# Fitting a minibinder to SlyA

A glutamate sits among the leucines of one helix in our target, the transcriptional regulator SlyA from Rhodobacterales. What should a binder offer that residue and the surface around it?

The target: MTPHQPDPHHILKSIAQLSRALRKVYDIRARDYGLSLARLEALLTISANEGLTQTDLADRLQIEAPTLNRTLDGLARDGFVERRPDPEDRRLRRVVLTDHARAEAGALFRFSETLRAELLAGIPTEELDAAEDTISRIFANLERLSFAEEAPDEQP

The starting design, a helical minibinder of 85 residues: MRRLDDAAELNEAIAVAIFMELLFVFYEFDRIAAERGHADEFRRFKSRAVDVFLRYRRRGLNMRLYYLYFRRRLRDFLRRYLGIR

Predicted structure:
């Protein structure tokens, strides 16, 4: 037995605890806007592809049109998106973000940047880099175990 | 594989944080890219960044690797088209 031994079980528990604490902080903020993961993914896709039709958005999100329509109804009710008529075909609706959604995205990011700076304050860059490498290697081990049993294809 | 729930939960929290950063980057640089005549290039950058993000999400892939990918692609875009360090 060495007088100085690491405790590898502690690092996984610490990661899980940190993740839950961070998620709670972000969930509190996101909850103010009613943002489920599905709604977040829709907003992200709309922000990168403004003016697409609902059919195009459903295809990119790989969800059924009725499901997307319900998501967009909620986002529109909460003031995050608008459906605008296509100038060439009135039956088509093109989806855009509102100015409110853009302003709130900026505010959310500034909150996240401030929190990150506070959480990392006083930690030397060398230590952050080492922790990042360790976490990355743990993820690679986890993915190898799952991939080795069920994954016939790879993503070069 | 009895402890995969903790790793999946961490991956989900990271995905939410990445989502917030993607929205900010899109918000911050839409105007700048358009003013510099590179709106089409930034639209393609955004669209690919989101397509890759959704692919990682659907497959449960390591979102930290996605973040490193996104940061590299963003840096390359800013240097090439906007002259930003």
């Amino acid at each position: 037995m060495t007088p100085h031994q690491p405790d590898p079980h502690h690092i996984l528990k610490s990661i899980a605890q940190l993740s839950r604490a961070l998620r709670k902080v972000y969930d509190i903020r996101a909850r103010d806007y009613g943002l489920s993961l599905a709604r977040l993914e829709a907003l992200l896709t709309i922000s990168a592809n403004e003016g697409l039709t609902q059919t195009d958005l459903a295809d990119r999100l790989q969800i059924e049109a009725p499901t997307l329509n319900r998501t967009l109804d909620g986002l529109a009710r909460d003031g995050f998106v608008e459906r605008r008529p296509d100038p060439e075909d009135r039956r088509l609706r093109r989806v855009v973000l509102t100015d409110h959604a853009r302003a709130e995205a900026g505010a959310l990011f500034r909150f996240s940047e401030t929190l990150r700076a506070e959480l990392l304050a006083g930690i030397p860059t060398e230590e952050l880099d080492a922790a990042e490498d360790t976490i990355s290697r743990i993820f690679a081990n986890l993915e190898r175990l799952s991939f080795a049993e069920e994954a016939p294809d790879e993503q070069p | 594989m009895r402890r995969l729930d903790d790793a999946a939960e961490l991956n989900e929290a990271i995905a939410v944080a990445i989502f917030m950063e993607l929205l900010f980057v899109f918000y911050e640089f839409d105007r700048i890219a358009a003013e510099r005549g590179h709106a089409d290039e930034f639209r393609r950058f955004k669209s690919r960044a989101v397509d890759v993000f959704l692919r990682y999400r659907r497959r449960g892939l390591n979102m930290r690797l996605y973040y490193l990918y996104f940061r590299r692609r963003l840096r390359d875009f800013l240097r090439r088209y906007l002259g930003i360090r």

The structures here are computed, as is every verdict on whether binding rises, falls or holds; nothing is measured. Each step mutates the incumbent, the best binder so far.

## Step 1: L54D

Leu54, on binder helix 2, rests against that glutamate, the target's Glu41, and against its Leu61. What happens with aspartate instead?

Prediction: Computed binding goes down sharply, and the starting design stays. No reliable pose emerges, but the mutation probably both removes nonpolar packing and brings a negative charge toward Glu41.

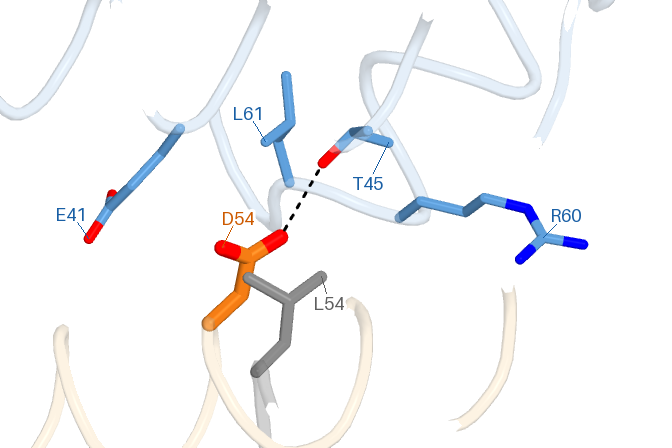
L54D beside target Glu41, Thr45, Arg60 and Leu61, with the old side chain gray, the new one orange and target residues blue. Only one of the repeated predictions is pictured each time, with dashes for its possible hydrogen bonds; some don't hold up in repeat predictions, and the text doesn't count them.

## Step 2: R59N

Arg59, further along binder helix 2, has no lasting contact with the target. Does a change to asparagine matter?

Prediction: The variant scores about level with the incumbent and is set aside. Asn59 finds no partner either, which suggests a position outside the interface.

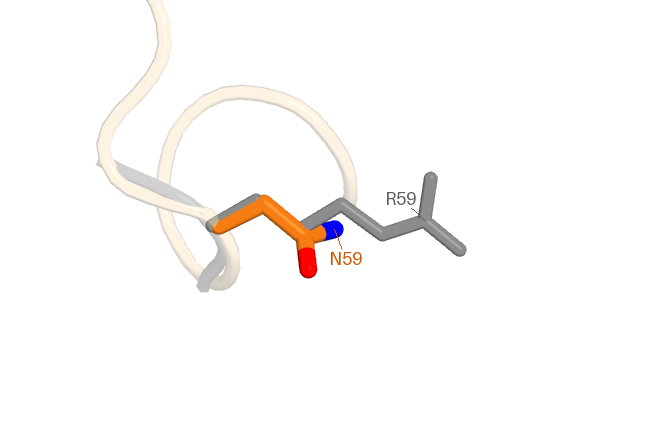
R59N, with no target residue near enough to be drawn.

## Step 3: E12A/E21L

On binder helix 1, Glu12 grazes target Leu37, while Glu21 lies against target Phe109 and forms a salt bridge with Arg116. How do alanine and leucine fare in their places?

Prediction: The pair scores below the incumbent and is dropped. Its pose is too uncertain for contacts to be read. Losing the bridge to Arg116 is a plausible cause, though neither mutation is tested alone.

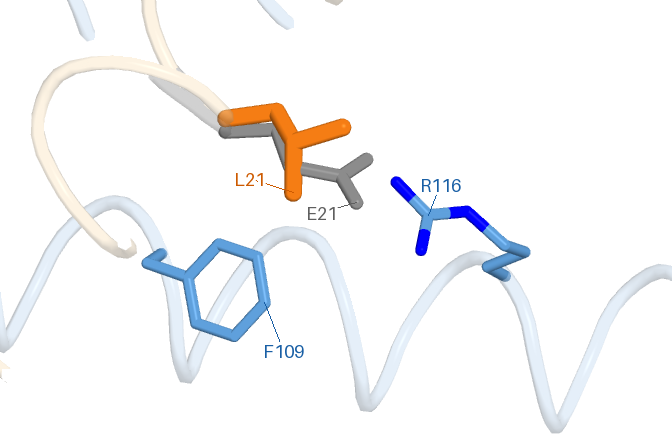
E21L laid onto the earlier pose, beside target Phe109 and Arg116.

## Step 4: F24E

Phe24, on binder helix 1, meets another aromatic ring, the target's Phe109. What follows if it becomes glutamate?

Prediction: Computed binding goes up, and F24E is carried forward. Glu24 lies against target Leu108, hydrogen-bonds to Ser112 and forms a salt bridge with Arg116. The pose shifts: the binder gains contacts with target Ala105 and Pro152, while its Leu10 and Ile14 leave target Phe139. The likely lesson is that this nonpolar patch has a polar rim, whose hydroxyl and positive charge suit a carboxylate.

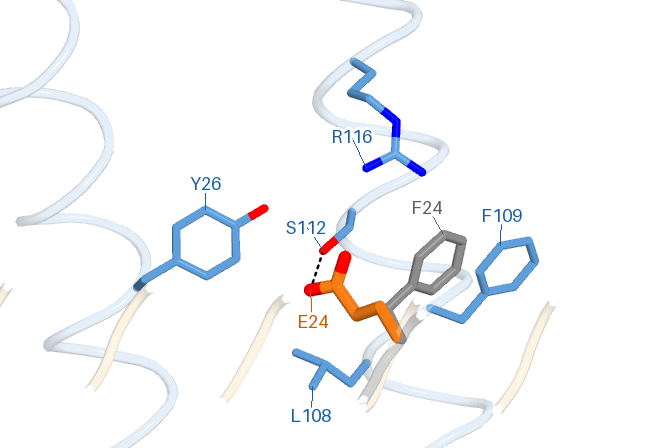
F24E among target Tyr26, Leu108, Phe109, Ser112 and Arg116.

## Step 5: I14F

Ile14, on binder helix 1, now leans on the target's Arg23. What does a larger, aromatic side chain do here?

Prediction: Computed binding is essentially unchanged, so the incumbent stays. Phe14 makes no consistent contact, implying that the isoleucine's packing contributes little.

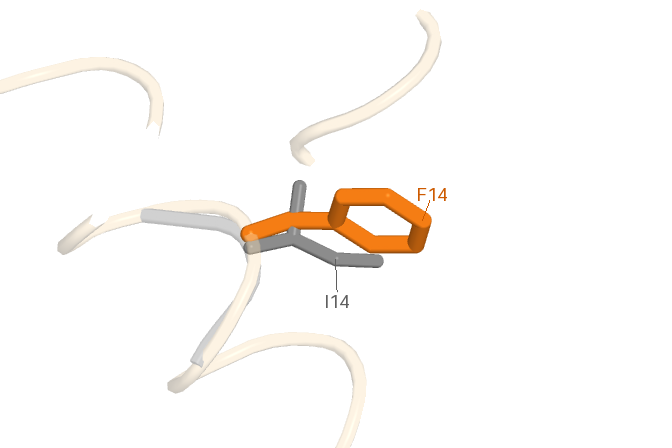
I14F, with no target residue within drawing distance.

## Step 6: R55Y

Arg55, on binder helix 2, forms a salt bridge with target Asp153. What comes of exchanging it for tyrosine?

Prediction: The two designs score about alike, and arginine remains. Tyr55 only brushes target Gln62. In a shifted pose, binder Arg58 gains a hydrogen bond to the backbone of target Leu61, and binder Tyr69 leaves target Pro152. These changes may cancel, or a bridge so near the target's chain end may be worth little.

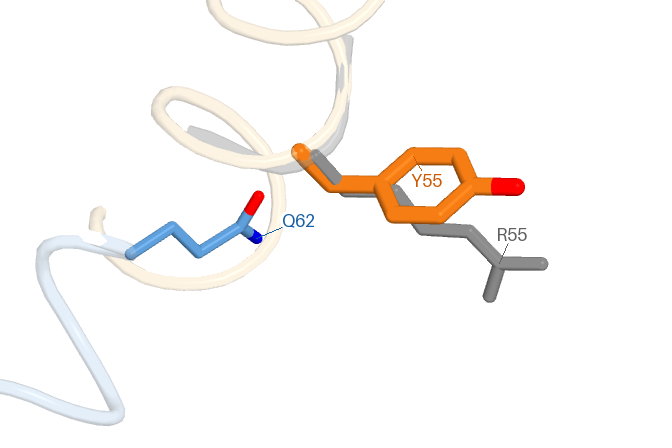
R55Y near target Gln62.

## Step 7: E28F/R57E

Glu28, on binder helix 1, touches target Phe109. Arg57, on binder helix 2, lies along target Leu37 and pairs with Glu41. Where do phenylalanine at 28 and glutamate at 57 take the design?

Prediction: It scores far below the incumbent, and neither mutation is kept. Phe28 has no stable partner, and Glu57 puts a negative charge close to Glu41. Repulsion looks likely, but this pair alone cannot assign the blame.

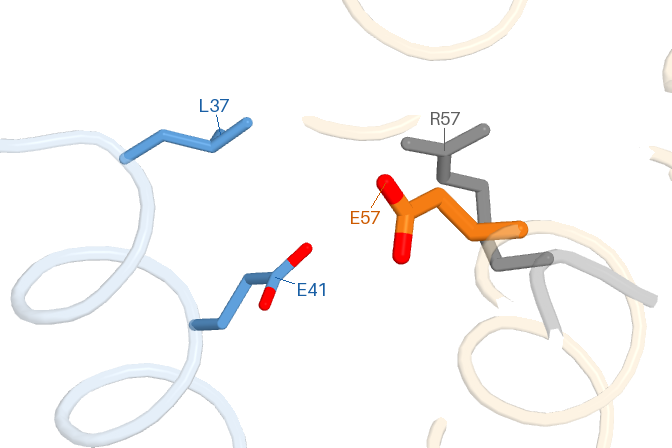
R57E in the double mutant, beside target Leu37 and Glu41.

## Step 8: R57E

Suppose binder Glu28 is left alone, and only Arg57, the partner of target Glu41, becomes glutamate. What then?

Prediction: Computed binding again goes down steeply, so Arg57 stays. Glu57 still touches Glu41, but like charges now face each other, and a new hydrogen bond from binder Arg58 to the backbone of target Leu61 does not compensate. This reversal is enough by itself for a large loss, presumably because attraction becomes repulsion.

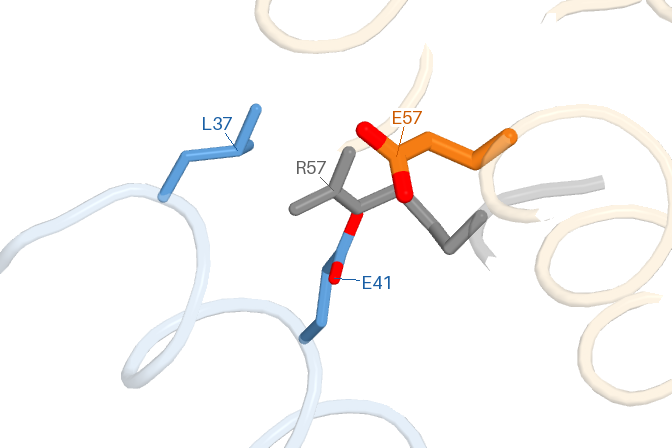
R57E alone, beside target Leu37 and Glu41.

## Step 9: L10G

Leu10, on binder helix 1, only skims the target's Arg20 and Arg23. What if glycine removes the side chain altogether?

Prediction: The variant scores roughly even with the incumbent, which keeps its leucine. Gly10 just reaches Arg23, and binder Ala13 settles against that same arginine. In this design the leucine appears to add little.

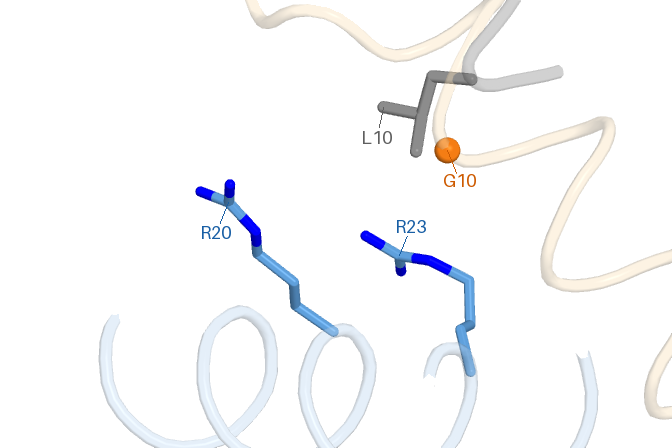
L10G near target Arg20 and Arg23.

## Step 10: A17L/L23F

On binder helix 1, Ala17 makes glancing contact with target Arg23 and Tyr26, and Leu23 sits against target Leu44. How does the site respond when both grow?

Prediction: Modelled binding is stronger, and both mutations join the incumbent. Leu17 reaches target Leu22, while Phe23 nestles among target Ala105, Leu108 and Phe109. Binder Glu12 gains a salt bridge with target Arg23, although binder Arg57 slips off Leu37 of the target. Fuller coverage of nonpolar surface probably explains the gain, but the credit cannot be divided between the mutations.

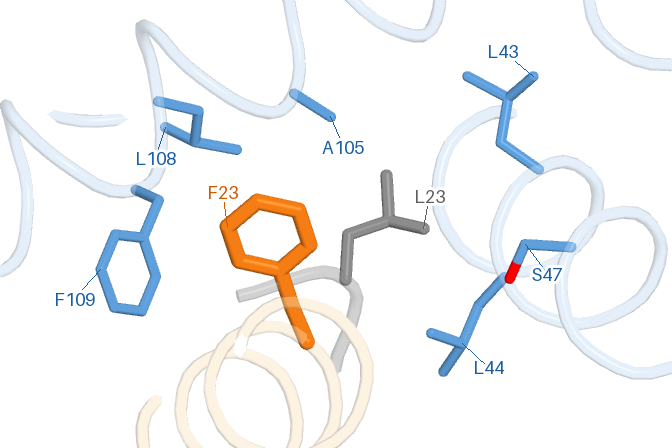
L23F among target Leu43, Leu44, Ser47, Ala105, Leu108 and Phe109.

## Step 11: E12L

Glu12, on binder helix 1, now pairs with the target's Arg23. How does leucine compare?

Prediction: Leucine scores below glutamate and is not kept. Leu12 scarcely reaches target Leu37, and as the pose moves, binder Phe23 trades its three partners for target Leu43 and Leu44. The salt bridge may help hold helix 1 in position.

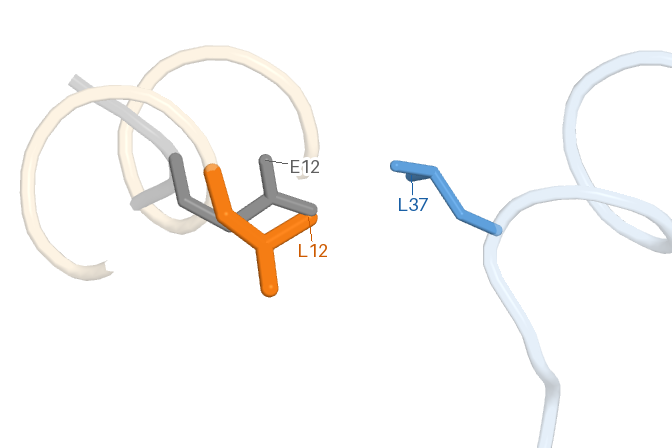
E12L near target Leu37.

## Step 12: E9V

One turn earlier, binder Glu9 forms a salt bridge with target Arg20. What does valine do there?

Prediction: Computed binding goes down, leaving the incumbent in place. Val9 only grazes target Arg23. The pose shifts, parting binder Glu12 from Arg23 and binder Phe23 from target Phe109. Lost charge pairing is the likely reason, perhaps compounded by valine's modest tendency to form helices.

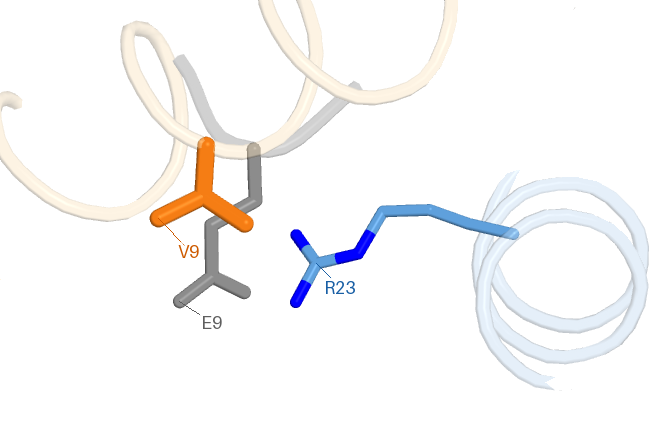
E9V near target Arg23.

## Step 13: R64L

Arg64, on binder helix 3, rests on the target's Phe139. Which way does leucine move the result, if at all?

Prediction: The variant scores above the incumbent and replaces it. Leu64 contacts both Phe139 and Leu142 of the target. Binder Leu10, Glu24 and Leu68 also gain packing against target Arg20, Ser112 and Glu143, respectively. A nonpolar side chain probably suits this oily patch better than a charged one that prefers water.

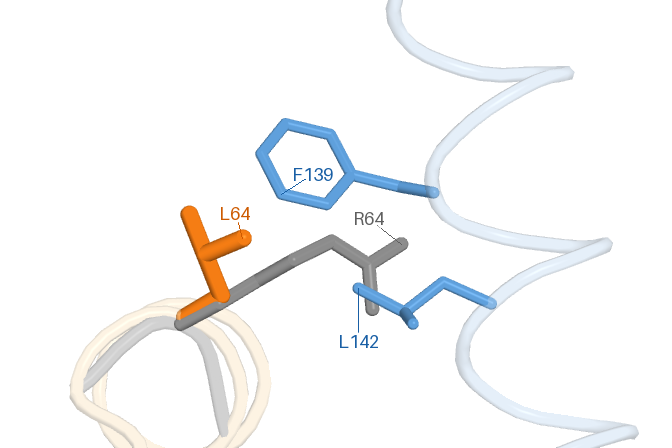
R64L beside target Phe139 and Leu142.

## Step 14: E24L/F53G

Binder Glu24 engages target Phe109, Ser112 and Arg116, while Phe53, on binder helix 2, lies against target Glu41. What results from leucine at 24 and glycine at 53?

Prediction: Binding is predicted to be weaker, and the pair is discarded. Leu24 touches target Leu108 and Phe109 but makes no hydrogen bond or salt bridge, Gly53 has no regular contact, and the pose shifts. The loss fits the preference for glutamate in step 4, though glycine may also cost packing and helix stability.

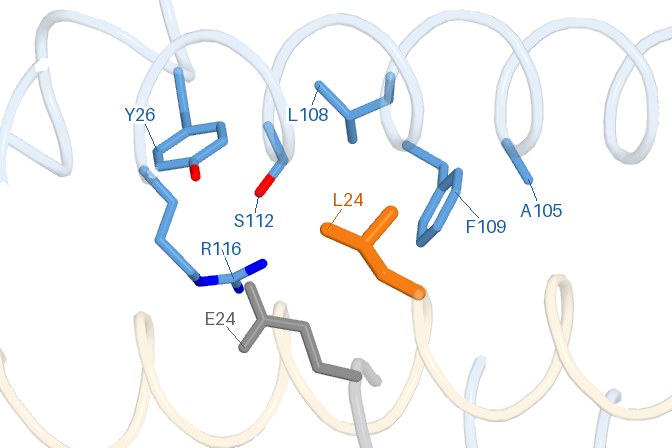
E24L among target Tyr26, Ala105, Leu108, Phe109, Ser112 and Arg116.

## Step 15: L10P/K46R

Binder Leu10 now sits against target Ala16 and Arg20, and Lys46, on binder helix 2, lightly contacts target Ser47 and Ala48. What about proline at 10 with arginine at 46?

Prediction: Modelled binding is much weaker, so the incumbent stands. Arg46 hydrogen-bonds to the backbone of Ser47 and touches Ala48, but Pro10 hardly reaches target Arg23, and binder Ala13 and Val16 lose contacts. Since glycine is tolerated at 10 in step 9, distortion of the helix by proline seems likelier than simple loss of the leucine, although K46R is never tested separately.

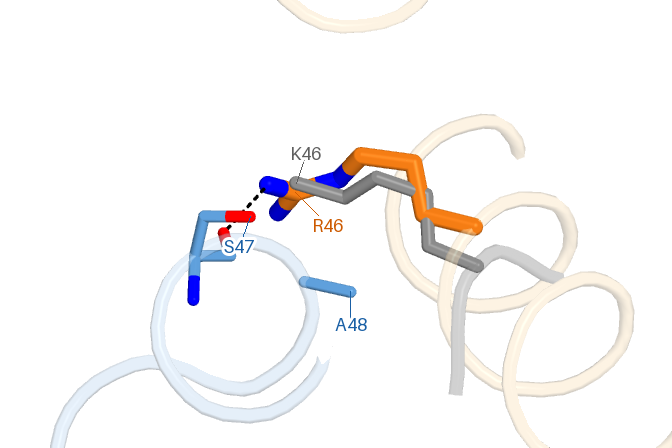
K46R beside target Ser47 and Ala48.

## F24E/A17L/L23F/R64L

The best design carries these four mutations. It scores far above the start, and its interface is predicted with confidence.

Its sequence: MRRLDDAAELNEAIAVLIFMELFEVFYEFDRIAAERGHADEFRRFKSRAVDVFLRYRRRGLNMLLYYLYFRRRLRDFLRRYLGIR

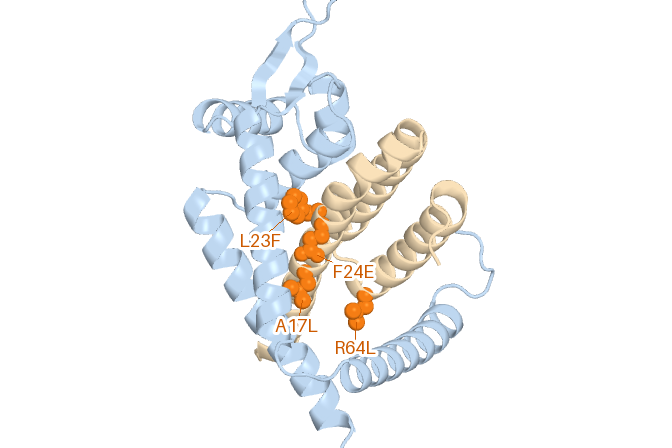
The final complex, with the target pale blue, the binder pale orange and side chains that differ from the start as orange spheres.

So what does SlyA want from a binder? The predictions favor complementary charges: arginine at binder position 57 facing target Glu41, and glutamates at 9, 12 and 24 facing target Arg20, Arg23 and the Ser112 and Arg116 pair, respectively.

They also favor substantial nonpolar side chains: leucine at 54 against target Leu61, leucine at 64 against target Phe139 and Leu142, and, as a pair, leucine at 17 and phenylalanine at 23, reaching target Leu22 and the patch around Leu108. Binder positions 14, 55 and 59 tolerate the substitutions tried.

The predictions argue against acidic side chains near target Glu41, against trading the paired glutamates for nonpolar residues and, less certainly, against proline within helix 1.